The target was a DNA-binding helix-turn-helix protein from Mogibacterium sp. CM50: MVRKIRCNLLFAIGEVYFISEIYFTYIDRLNMKNILRELREKNNWTQRELSSKLGVSTRTIISLEKGHFNPSIKVAYKCSLIFGCPIEKIFCLEENYDNDRKEILR

The starting design was an 83-residue minibinder: QDDEEYEILNVFQRGNRVVFVARDENGNAWIGQFDLEPDPDDEEPDEVIAAQIPPPGEDEDEPKYKLIPKRVVDQVRQIVAQQ

The site centred on a target helix presenting the hydrophobic side chains of Tyr23, Phe24, Tyr26 and Ile27, which the binder covered with its β-sheet. An acidic binder loop met a basic patch formed by target Arg37, Arg48, Arg59 and Lys66, and the binder's first strand began paired with the target's N-terminal segment. All structures and outcomes described here were predicted computationally, and none was tested by experiment. Each variant was compared with the baseline, the best design up to that point.

The replacement Q33N shortened a side chain in the binder's third strand that lay against target Ile27 and His68 and hydrogen-bonded to Asn31. The variant was expected to be a weaker binder. It could not be placed reliably on the target. Asparagine keeps the amide but may have lacked the reach to use it.

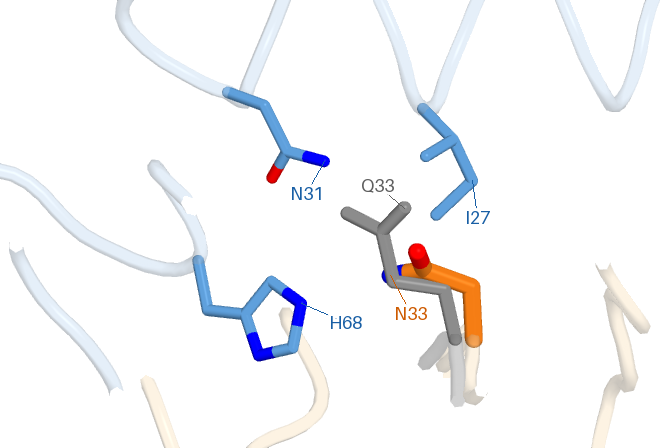
Q33N near target Ile27, Asn31 and His68, with the old side chain gray, the new one orange and target residues blue. Throughout, dashed lines are the polar contacts of just the one model drawn; some don't hold up in repeat predictions, and the text doesn't count them.

E62Y put an aromatic ring in place of a binder loop glutamate that hydrogen-bonded to target Asn70 and Tyr97. Weaker binding was predicted. The modelled arrangement was uncertain, leaving open whether the ring fitted poorly or those hydrogen bonds mattered in the starting design.

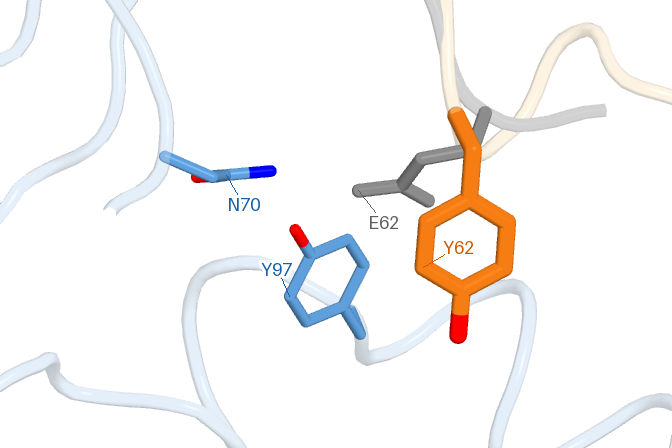
E62Y beside target Asn70 and Tyr97.

D39Y and D46E together altered the acidic loop, where binder Asp39 formed a salt bridge with target Arg37, and binder Asp46 another with target Lys66. This variant was expected to bind more weakly. No dependable complex emerged. Removing one charge or displacing the other could have been responsible, but the effects could not be separated.

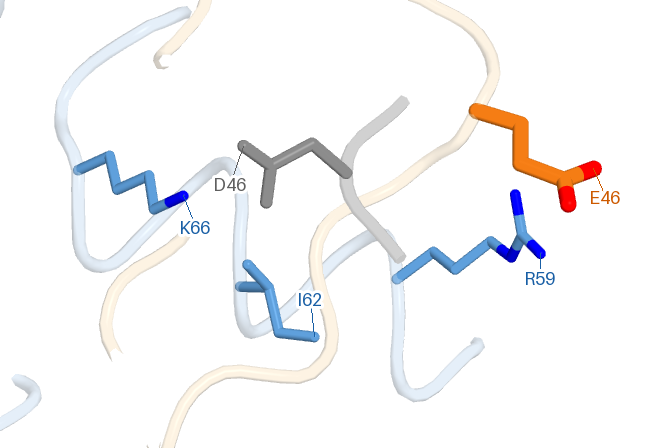
D46E laid onto the baseline pose, with target Arg59, Ile62 and Lys66.

In the first strand, N10H replaced an asparagine that only grazed target Arg6, Cys7, Asn8, Phe11 and Tyr23. The variant was expected to be a stronger binder and became the baseline. Binder His10 rested against target Tyr23, suggesting that a flat imidazole suited the aromatic ring better than a small amide did. The gain came even though binder Ile8 and Val11 lost backbone hydrogen bonds to target Arg6 and Ile5, respectively.

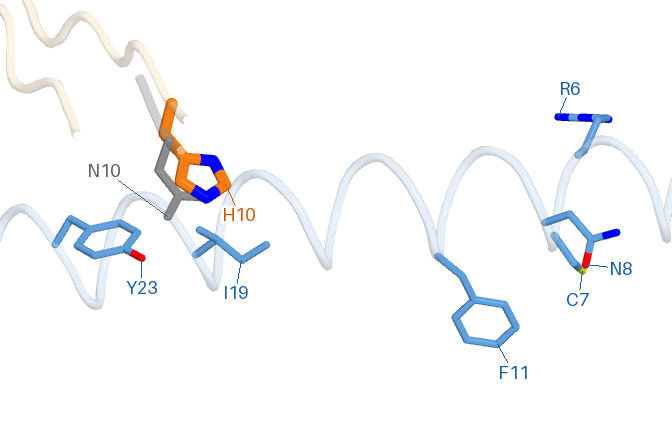
N10H among target Arg6, Cys7, Asn8, Phe11, Ile19 and Tyr23.

Further along that strand, R14H replaced an arginine that now formed a salt bridge with target Glu21 and leaned on Phe24. A much weaker binder was expected, and its position on the target was unresolved. Histidine, shorter and mostly neutral, probably could not supply arginine's combination of reach and charge.

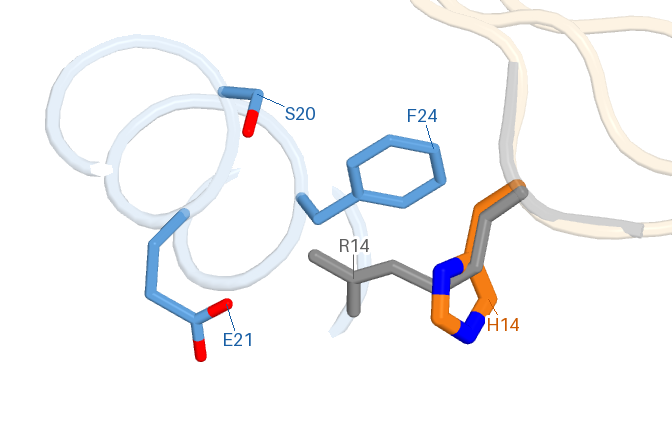
R14H laid onto the baseline pose, with target Ser20, Glu21 and Phe24.

F12L removed the ring from a first-strand residue nestled against target Ile19, Ser20, Tyr23 and Phe24. Predicted binding fell sharply. No reliable placement was found, but leucine is also hydrophobic, so the result suggested that the broad, flat shape of phenylalanine mattered.

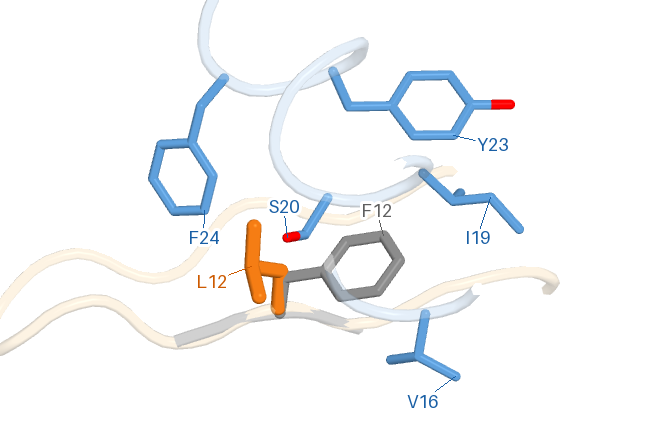
F12L laid onto the baseline pose, with target Ile19, Ser20, Tyr23 and Phe24.

F12W enlarged the same binder ring where it met target Ile19, Ser20, Tyr23 and Phe24. The variant was expected to be a far weaker binder. Trp12 touched target Lys4, Ile19 and Tyr23 in a shifted complex, in which binder His10 left target Tyr23 and binder Arg14 left target Glu21 and Phe24. The indole was apparently too large for the original fit, and new contacts elsewhere did not compensate.

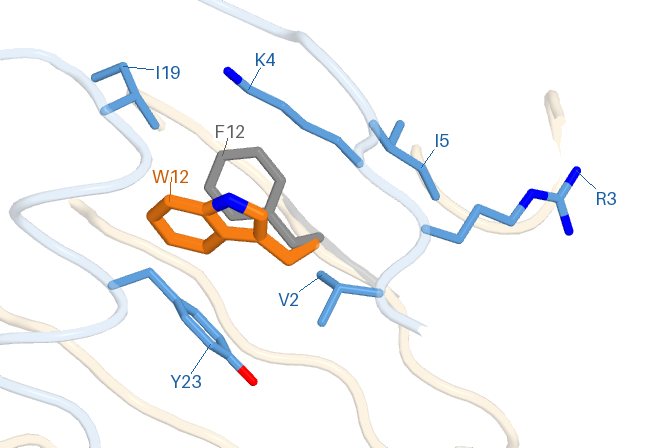
F12W with the old binder laid onto the new pose, near target Lys4, Ile19 and Tyr23.

R14M exchanged the arginine contacting target Glu21 and Phe24 for a long, uncharged side chain. Binding was expected to be much weaker. Met14 found no lasting partner, the binder shifted, and its Phe12 lost contact with target Ile19, Ser20 and Phe24. Together with the histidine result, this suggested that arginine helped hold the first strand in place along the helix.

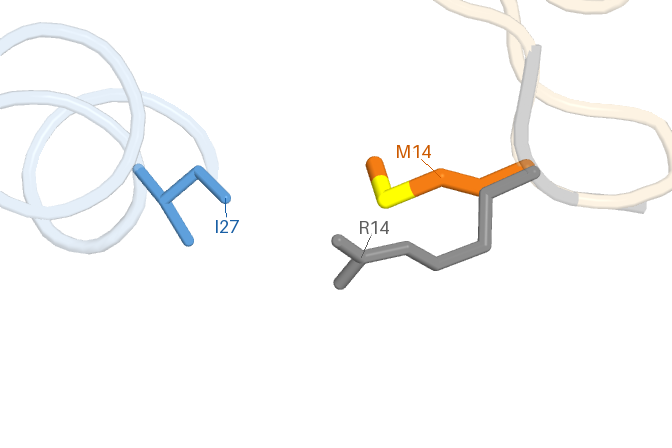
R14M with the old binder laid onto the new pose, and target Ile27.

D42E lengthened a binder loop residue that bridged the charges of target Arg37 and Lys66, hydrogen-bonded to Gln47 and touched Ile62. The prediction was for a far weaker binder, with no well-defined complex. Because the charge was unchanged, the likely problem was the position of the carboxylate among its several partners.

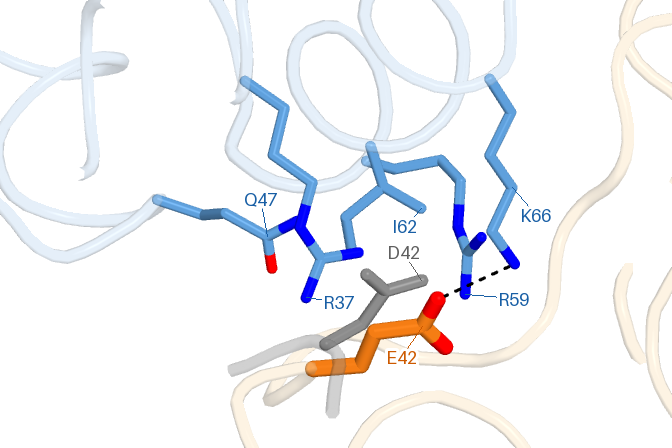
D42E amid target Arg37, Gln47, Ile62 and Lys66.

In the second strand, V19Y replaced a valine that sat against target Phe24. The variant was expected to bind much more weakly. Binder Tyr19 met target Ile27 instead, while binder Phe12 came away from target Ile19, Ser20 and Phe24. The bulky ring probably disturbed the seating of the sheet, despite added contacts with target Tyr26 and Leu30.

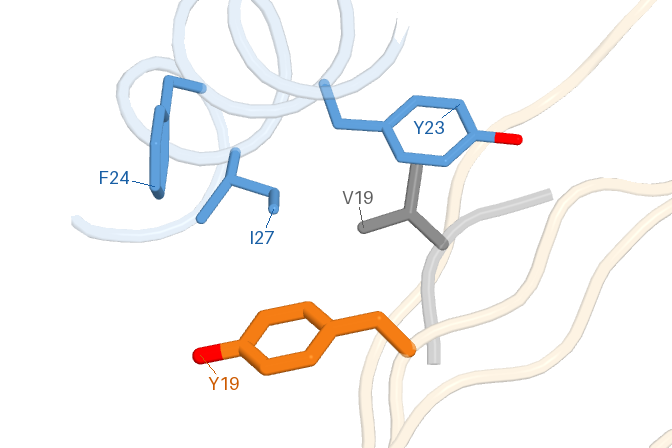
V19Y with target Tyr23, Phe24 and Ile27.

D42Y was combined with I53L. Binder Asp42 engaged target Arg37, Gln47, Ile62 and Lys66, whereas binder Ile53, in another loop, merely brushed target Tyr23 and Tyr26. A weaker binder was expected. Tyr42 kept the same neighbours and hydrogen-bonded to target Glu65, and Leu53 settled against both target tyrosines. However, both aspartate salt bridges disappeared, as did hydrogen bonds from binder Glu43 to target Gln47. These losses may have outweighed the added packing, although neither replacement was tested alone.

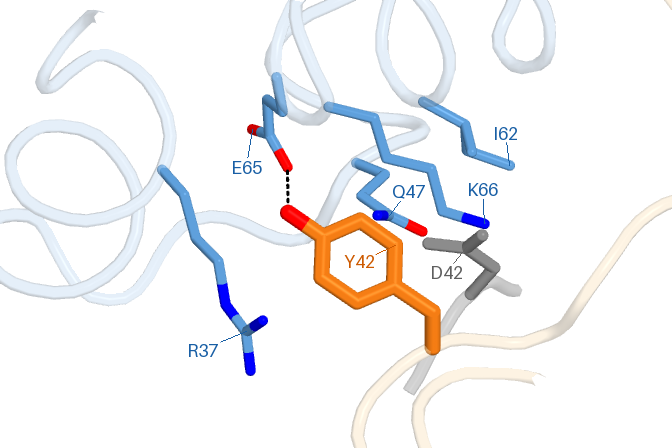
D42Y surrounded by target Arg37, Gln47, Ile62, Glu65 and Lys66.

P56E and E62M changed two binder loop residues, neither of which touched the target consistently in this baseline. The variant was expected to be a stronger binder, and both replacements were carried forward. Neither new side chain made a stable contact. Elsewhere, binder Glu43 gained a salt bridge to target Arg48, binder Ile49 met target Ser63, and binder Tyr65 hydrogen-bonded to the backbone of target Asn70, while binder Asp46 lost its bridge to target Lys66. The benefit may have come from loop rearrangement and could not be assigned to either replacement.

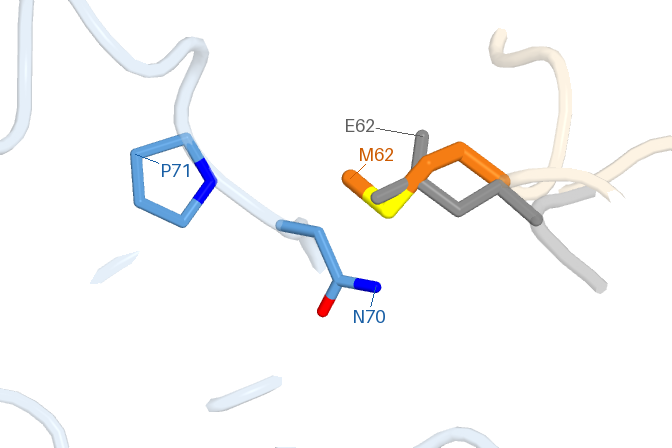
E62M near target Asn70 and Pro71.

G32F and E47R were made together. Binder Gly32, in the third strand, scarcely reached target Ile27, and binder Glu47 lay against target Arg59 and hydrogen-bonded to it through the backbone. Far weaker binding was predicted. Phe32 had no consistent target partner, Arg47 remained against target Arg59, and the recently gained contacts with target Arg48, Ser63 and Asn70 were lost. Repulsion between arginines and crowding at the former glycine were both plausible causes.

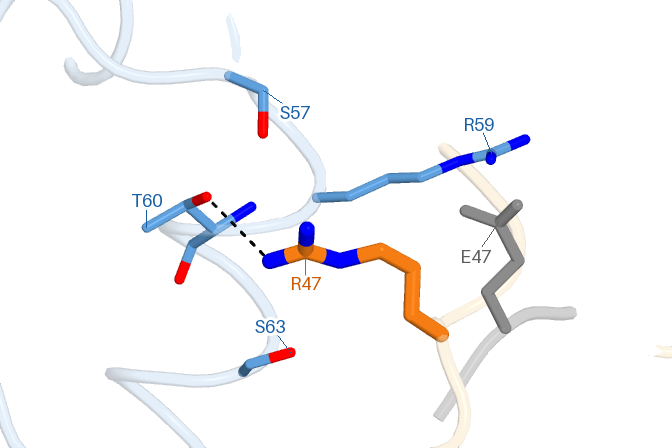
E47R beside target Ser57, Arg59, Thr60 and Ser63.

R17F replaced a second-strand arginine that rested on target Phe24 and formed a salt bridge with Asp28. This variant was expected to be a much weaker binder. Phe17 still touched target Phe24 but could not pair with the aspartate, suggesting that aromatic contact was no substitute for charge at this edge of the hydrophobic surface.

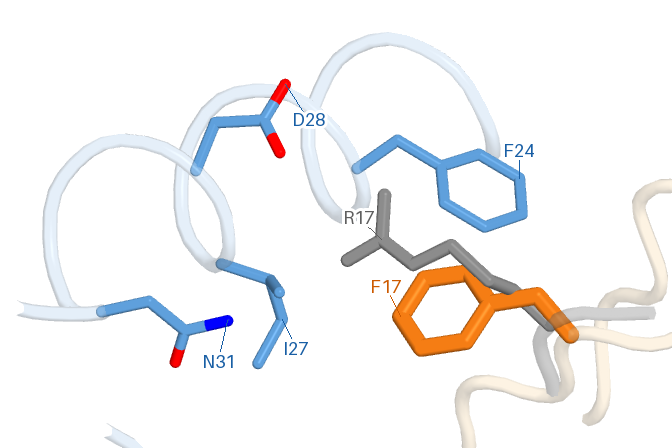
R17F with target Phe24, Ile27, Asp28 and Asn31.

Near the binder's N-terminus, D2P replaced a loop aspartate that had no persistent contact with the target. Expected binding was essentially unchanged, and the baseline was kept. Proline likewise found no partner, consistent with a position outside the interface.

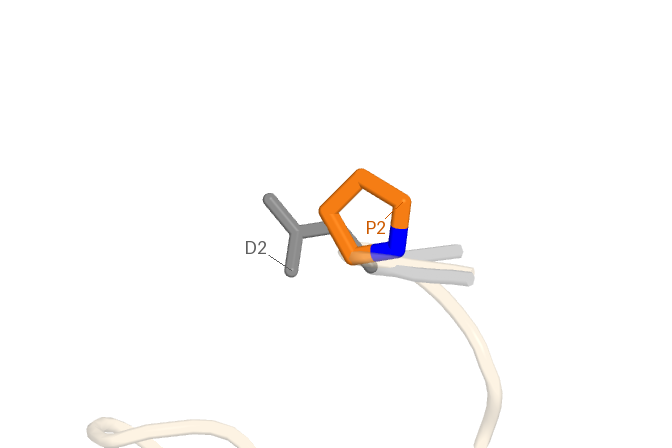
D2P, with no target residue close enough to be drawn.

F12Y added a hydroxyl to the binder ring lying against target Ile19, Ser20, Tyr23 and Phe24. A far weaker binder was predicted. Tyr12 kept the other contacts but lost target Phe24, and binder Tyr65 lost its hydrogen bond to target Asn70. The polar hydroxyl was probably hard to accommodate in this close, largely nonpolar fit.

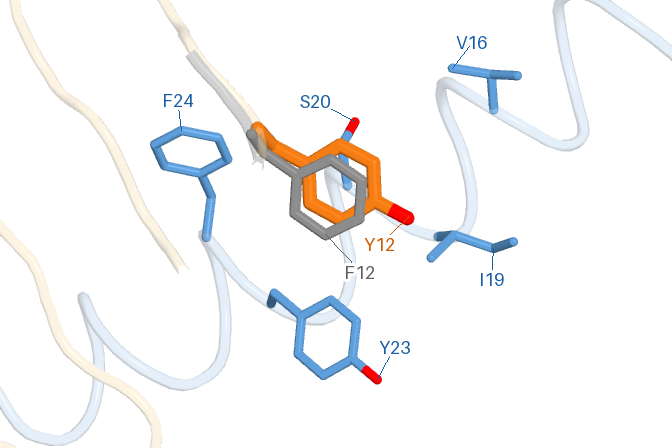
F12Y among target Val16, Ile19, Ser20, Tyr23 and Phe24.

A29E introduced a charge in the third strand, at an alanine that made no regular contact with the target. The variant was expected to bind more strongly and became the baseline. Glu29 also lacked a steady partner, while binder Glu43 traded its salt bridge with target Arg48 for contact with Thr46. These contacts did not explain the improvement.

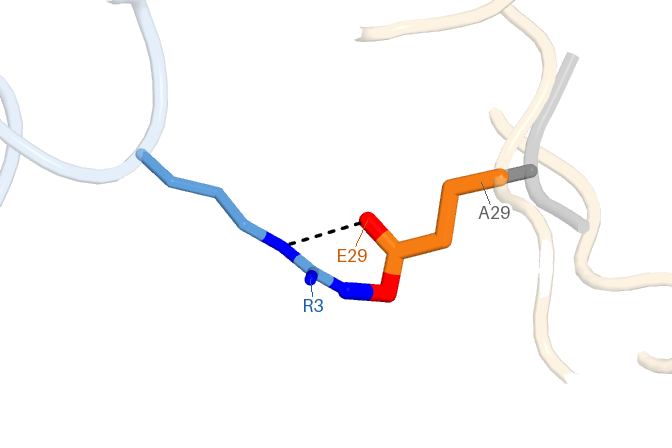
A29E with target Arg3.

V19A trimmed the second-strand valine that abutted target Phe24. The expectation was a weaker binder. Ala19 still reached that ring, and other changes included a new hydrogen bond from binder Gln33 to target His68 and a close approach of like charges between binder Asp41 and target Glu41. Alanine probably filled the space less well than valine, whereas tyrosine had overfilled it.

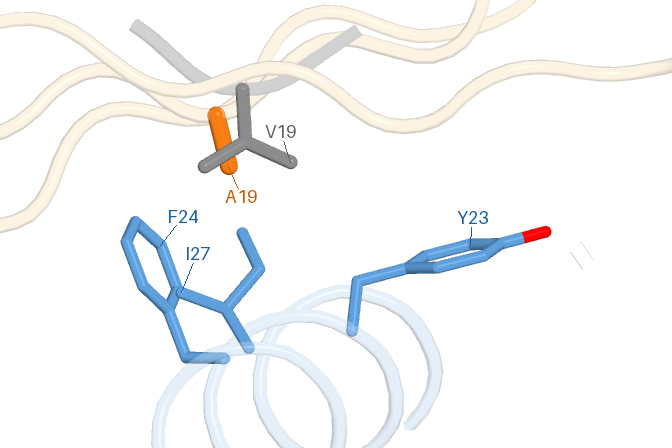
V19A near target Tyr23, Phe24 and Ile27.

The best design carried N10H, A29E, P56E and E62M. It was expected to be a much stronger binder than the starting design, and its interface was modelled with confidence.

Its sequence was: QDDEEYEILHVFQRGNRVVFVARDENGNEWIGQFDLEPDPDDEEPDEVIAAQIPPEGEDEDMPKYKLIPKRVVDQVRQIVAQQ

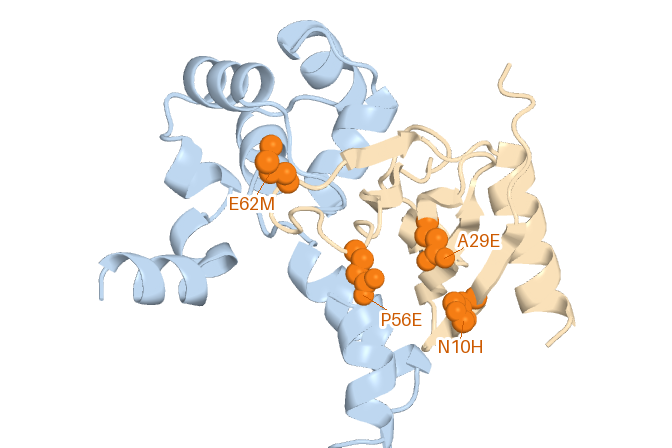
The final complex, with the target pale blue, the binder pale orange and side chains that differ from the start as orange spheres.

The predictions favored a sheet closely fitted to the target helix around Tyr23, Phe24 and Ile27. On the binder, this meant histidine at position 10, a medium-sized valine at 19, and phenylalanine at 12, where smaller, larger and more polar side chains all fared much worse. Binder Val21 and Ile31 completed the hydrophobic face but were not varied. Long polar side chains were preferred at its rim: glutamine at 33, reaching target Asn31, and arginines at 14 and 17, both against target Phe24. Binder Arg17 also paired with target Asp28, whereas the bridge from binder Arg14 to target Glu21 was absent from the final model.

At the target's basic patch, the predictions favored keeping the binder's acidic loop, particularly the short aspartate at 42 between target Arg37 and Lys66, supported by binder Asp39, Glu43, Glu44 and Glu47. Binder Ile49 and Tyr65 extended the interface over target Phe69. The changes to avoid were resizing well-fitted side chains, even conservatively, and removing charges that complemented the target. Predicted gains came instead from positions that had made little or no steady contact in the baseline.